User: The target is a PAS domain-containing protein from an unclassified Rhizobium.

Target sequence: MRHNATRLLLDYFNRIRGKEDAPLRRDVNPSEIPRLLPDIFMLEAVDNRWFRFRLAGTRLCAALGQEARGEEFGMVWTLDDRRRMTLAAQSVLANRLPLIVEARDAHSGEAVELSLLPLRSSEAECDRLIGVFSRTDPDRPLRLGMELAVERMRFVTADQPRPPEPEIRPAPETVIRARGLALRVLDGGKAG

Starting minibinder: MKEFTLEEIVEELKEEIEDPAAEDILTMFLQFVKDNFGEDSEKTIEYFNQLLAFLSENYGFDLD

All structures and outcomes here are model predictions, so experiments might show different binding effects.

The first trial is F37W with F48I. The binder's loop residue Phe37 grazes target Thr157 and Arg162, and its Phe48, in helix 3, rests on target Ile176. What happens?

Advisor: The pair is inferior by the score, so the starting design remains the template. Neither new residue holds a target contact, and the pose shifts. Isoleucine may be too short to reach Ile176, though either mutation could be responsible.

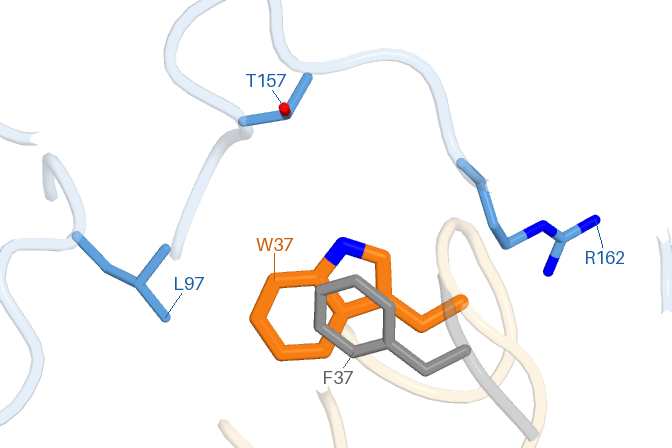
F37W near target Leu97, Thr157 and Arg162, with the old side chain gray, the new one orange and target residues blue. The close-ups each come from a single predicted structure, whose polar contacts are dashed; the text goes by what most predictions agree on, which may be fewer bonds.

User: What about I25L with L52N? Ile25, in helix 2, sits against target Leu87, Ala88, Ser91 and Phe155. Leu52, in helix 3, has no lasting target contact.

Advisor: The score is essentially unchanged, and the template stays. In a shifted pose, Leu25 keeps all those partners except Ala88, while Asn52 makes no contact. This largely nonpolar patch seems to accept either isomer.

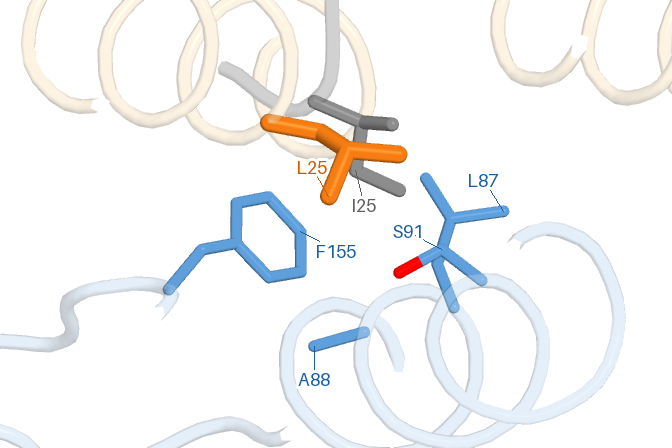
I25L with target Leu87, Ala88, Ser91 and Phe155.

User: And D24E? Asp24, in helix 2, forms a salt bridge with target Arg84.

Advisor: This is superior by the score and becomes the template. Glu24 keeps the bridge and adds contact with target Met153, probably thanks to its extra methylene. The pose also shifts, bringing binder Phe29 onto target Leu97 and binder Gln50 onto target Asn95.

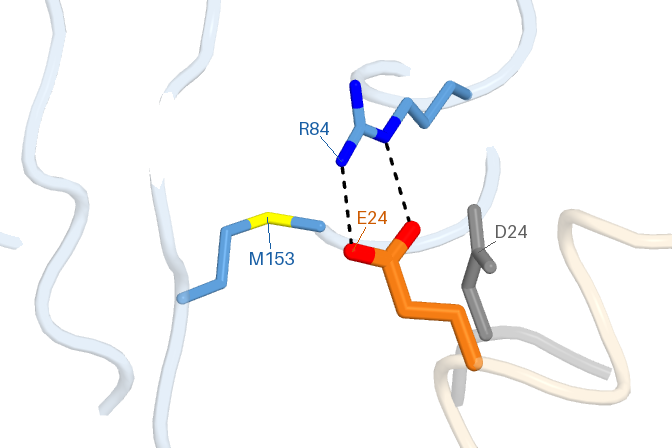
D24E with target Arg84 and Met153.

User: Next is A22I with F29D, both in helix 2. Ala22 only brushes target Leu87, and Phe29 lies on Leu97.

Advisor: By the score, this is far inferior to the template. Ile22 meets Leu87 and Asp29 hydrogen-bonds to target Asn95, but the Leu97 contact goes. Binder Ile25 and Met28 also lose target Phe155 and Leu99, respectively. A charge in this hydrophobic area is a plausible cause, although it isn't tested alone.

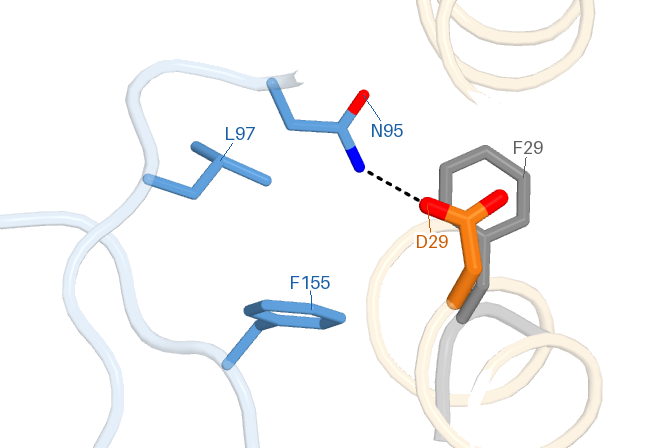
F29D with target Asn95, Leu97 and Phe155.

User: How do T5V and L6F fare? Thr5, in the binder's strand, skims target Glu173, Thr174 and Ile176. Leu6, in helix 1, presses on Ile176.

Advisor: They are markedly inferior by the score. The pose moves, Val5 meets target Pro170, and Phe6 has no stable partner. The newly gained Leu97 and Asn95 contacts disappear too. The ring may fit poorly against the target strand carrying Ile176, but the two effects can't be separated.

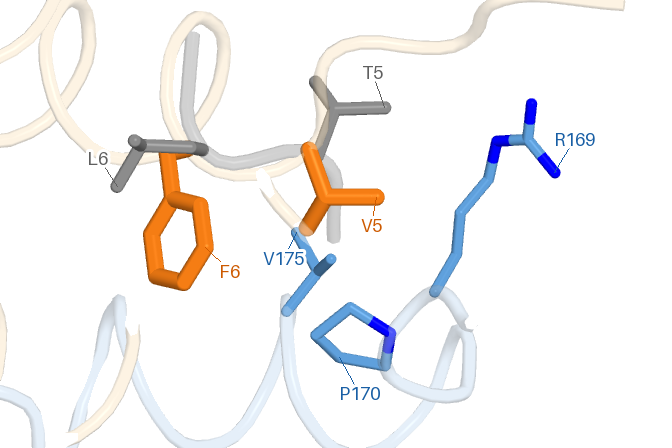
T5V and L6F with target Arg169, Pro170 and Val175, the old binder overlaid on the new pose.

User: What does D19E do? Asp19, in a binder loop, is salt-bridged to target Arg83.

Advisor: The score rates it inferior. Glu19 retains the bridge, but the binder shifts, with Phe29 leaving target Leu97 and Gln50 leaving target Asn95, despite a new backbone hydrogen bond between binder Leu51 and Asn95. Here the shorter acid appears to set the better spacing.

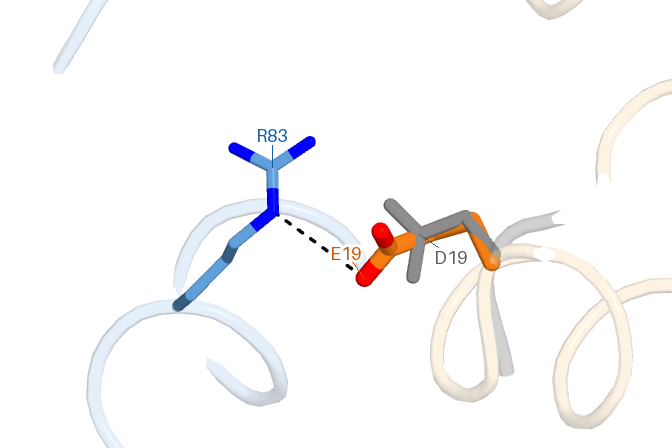
D19E with target Arg83.

User: Consider F29W with K43Y. Phe29 contacts target Leu97, and Lys43, in helix 3, is only loosely near target Asp159.

Advisor: That combination is inferior by the score. Tyr43 reaches target Arg162, Pro163 and Glu165, but Trp29 merely grazes target Asn95 and Phe155, and binder Leu6 comes off target Ile176. Either larger ring could be pushing the binder into its shifted pose.

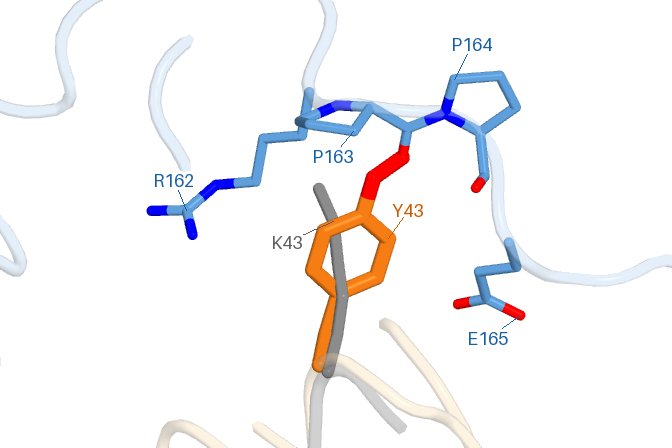
K43Y with target Arg162, Pro163, Pro164 and Glu165, the old binder overlaid on the new pose.

User: And I17Q? Ile17, in helix 1, has no persistent contact with the target.

Advisor: The result is far inferior by the score. Gln17 has no contact either, yet the pose shifts. Binder Tyr47 and Tyr59 gain contacts, while Ile25 loses target Phe155 and Phe29 loses target Leu97. The effect looks indirect: isoleucine may support the binder's own hydrophobic core.

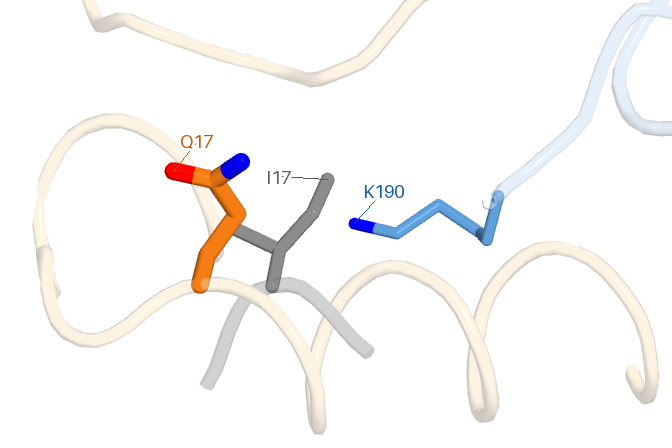
I17Q with target Lys190.

User: What about E16L with Y47S? Glu16, in helix 1, leans on target Val185, and Tyr47, in helix 3, on target Leu97.

Advisor: Together they are superior by the score, and both enter the template. Ser47 hydrogen-bonds to the backbone of target Asn95, while binder Gln50 loses that residue. Leu16 has no steady contact in this prediction. The hydrogen bond may help, as may removing a charge beside Val185, but neither is isolated.

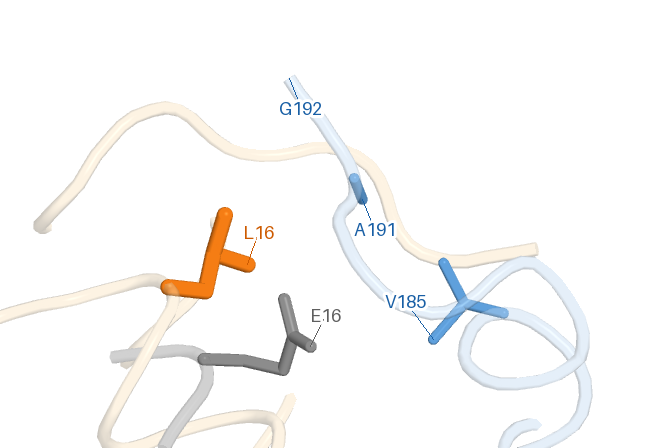
E16L with target Val185, Ala191 and Gly192.

User: Next comes E3G. Glu3, in the binder's strand, lies along target Arg177.

Advisor: Against the updated template, it is inferior by the score. Gly3 loses the contact, the pose shifts, and binder Phe48 slips off target Ile176. Glycine removes a charge complementary to arginine and probably loosens the strand.

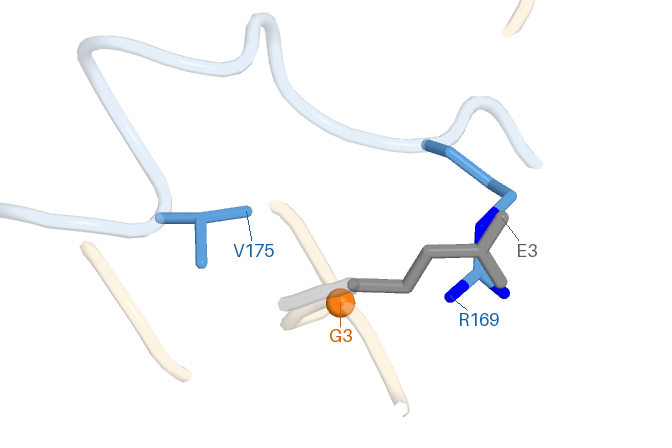
E3G with target Arg169 and Val175, the old binder overlaid on the new pose.

User: How about F37Q with Q50G? Phe37 now rests on target Pro172, and Gln50, in helix 3, hardly reaches target Ala94 and Asn95.

Advisor: The score finds this superior, so both are carried forward. Gln37 contacts target Ala171, and Gly50 just brushes Ala94. Binder Ser47 settles against Asn95, while binder Phe54 loses target Ser91. Trimming residue 50 may let helix 3 approach more closely, though Gln37 could also contribute.

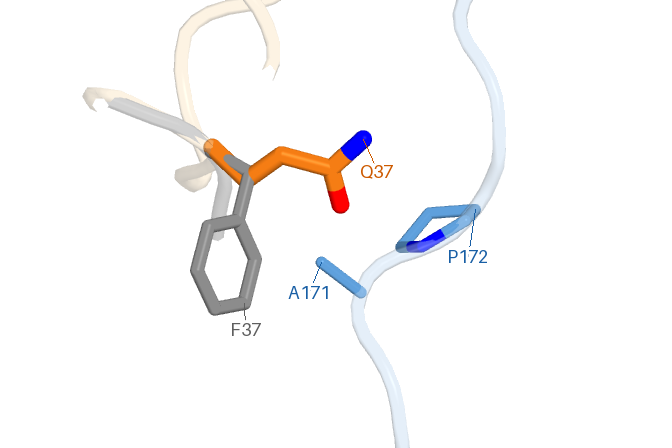
F37Q with target Ala171 and Pro172, the old binder overlaid on the new pose.

User: And F29R, replacing the ring that sits on target Leu97?

Advisor: It comes out inferior by the score. Arg29 still touches Leu97 and adds target Phe155, but binder Ser47 no longer nestles against target Asn95. Taken with the aspartate and tryptophan trials, this suggests the spot prefers an uncharged side chain of phenylalanine's size.

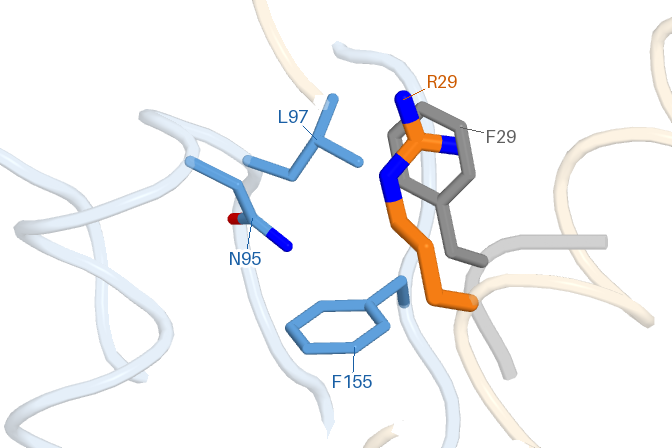
F29R with target Asn95, Leu97 and Phe155.

User: What happens with F54H and F61E? Phe54, in helix 3, covers target Leu87, Gln90 and Ala94. Phe61, in the binder's tail, lies on target Leu183.

Advisor: This design is inferior by the score, and by a wide margin. His54 keeps Ala94 and hydrogen-bonds to Gln90 but gives up Leu87, and Glu61 holds nothing. As the pose shifts, binder Leu16 loses a contact with Leu183, and Met28 loses target Leu99. Polar replacements likely leave these leucines poorly covered, with each mutation's share unknown.

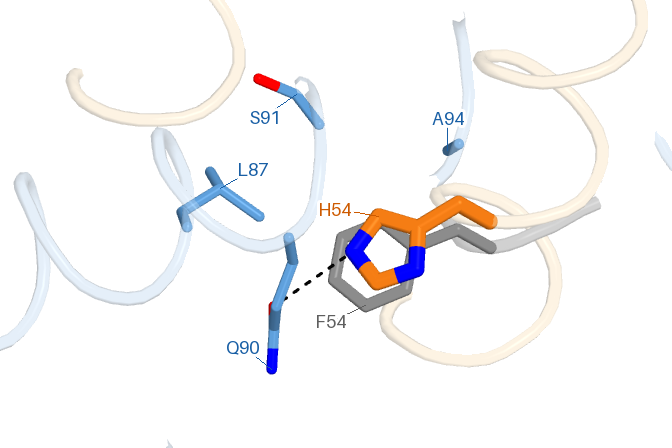
F54H with target Leu87, Gln90, Ser91 and Ala94.

User: Consider A21I with F32V, both in helix 2. Ala21 lightly touches target Arg83, Arg84 and Leu87. Phe32 spans target Leu97, Phe155, Val156 and Thr157.

Advisor: They are about level with the template by the score, so neither is kept. Ile21 engages those same neighbors more fully, whereas Val32 retains only Phe155 and Val156. Binder Asn36 gains a hydrogen bond to Thr157. Gains and losses may be cancelling.

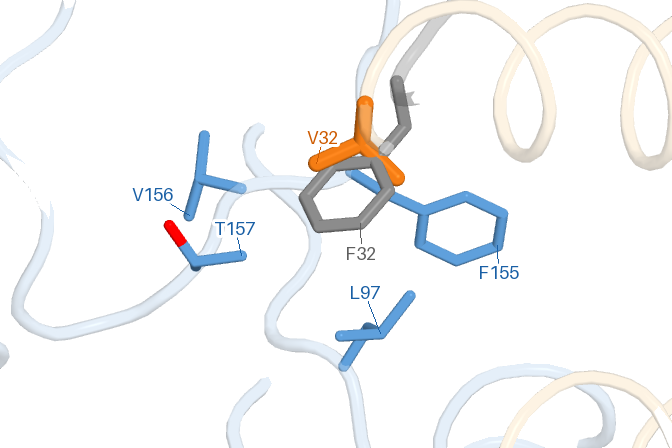
F32V with target Leu97, Phe155, Val156 and Thr157.

User: What about E12Y with K43P? Glu12, in helix 1, makes glancing contact with target Leu183, as Lys43 does with target Asp159.

Advisor: The score marks this as greatly inferior, and the binder takes a different pose. Tyr12 meets Leu183 and target Ala178, hydrogen-bonding to the latter's backbone, while Pro43 makes no contact. Proline could distort helix 3, though the tyrosine might also displace the binder.

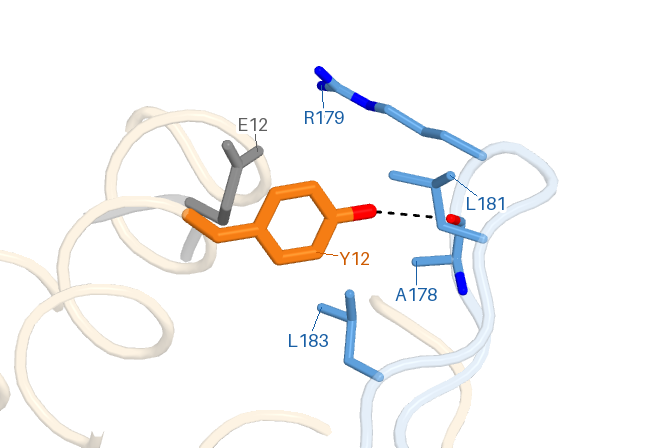
E12Y with target Ala178, Arg179, Leu181 and Leu183, the old binder overlaid on the new pose.

User: And N36Q? Asn36, in helix 2, only skims target Thr157.

Advisor: It is neither superior nor inferior by the score, and the template stands. Gln36 grazes Thr157 and target Arg162. Binder Leu16 and Gln37 lose contacts, and binder Asp40 nears the like-charged target Asp159, with little apparent cost. This peripheral position seems to accept either amide.

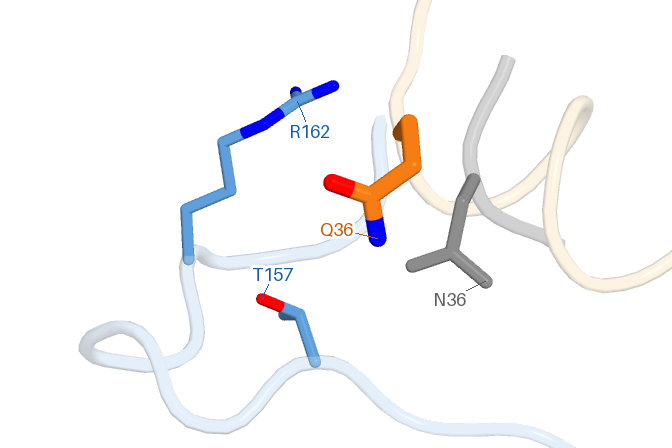
N36Q with target Thr157 and Arg162.

User: Which design is best overall?

Advisor: The one carrying E16L, D24E, F37Q, Y47S and Q50G. It is far superior to the start by the score, with a confidently predicted interface.

Final sequence: MKEFTLEEIVEELKELIEDPAAEEILTMFLQFVKDNQGEDSEKTIESFNGLLAFLSENYGFDLD

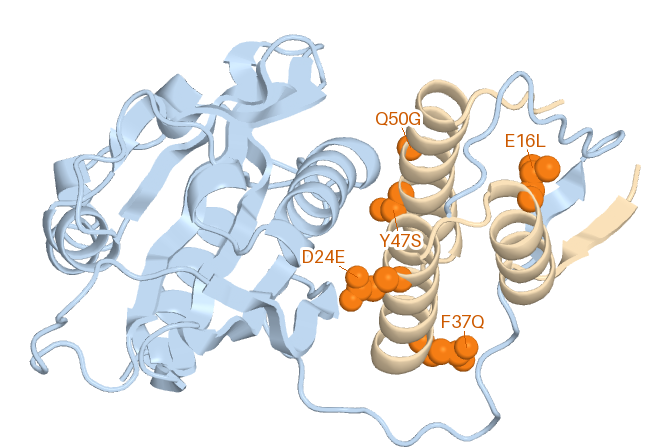
The final complex, with the target pale blue, the binder pale orange and side chains that differ from the start as orange spheres.

User: What does this target want from a binder?

Advisor: The predictions favor a hydrophobic center. Binder Ile25, Met28, Phe29, Phe32 and Phe54 cover the surface around target Leu87, Leu97, Leu99, Met153 and Phe155. Position 29 does best with phenylalanine, while 25 appears to tolerate leucine. At the edge, acids of suitable length are preferred: binder Asp19 for target Arg83, and Glu24 for Arg84. Small residues at binder positions 47 and 50 seem to suit target Asn95, though each arrives with another mutation.

The target's stretch from Thr174 to Leu186 calls for backbone pairing, supplied by binder Lys2, Phe4, Leu6, Gly60 and Asp62. Binder Glu3 adds a salt bridge to target Arg177. Nonpolar side chains complete the fit, with binder Leu6, Ile9 and Phe48 on target Ile176, and Leu16 and Phe61 on target Leu183.

The predictions disfavor charged or polar replacements for the binder's Phe29, Phe54 and Phe61, glycine at position 3, and glutamine at 17, even though Ile17 has no steady target contact. Larger rings at 6, 29 and 37 and proline at 43 are also suspect, though tested only in pairs.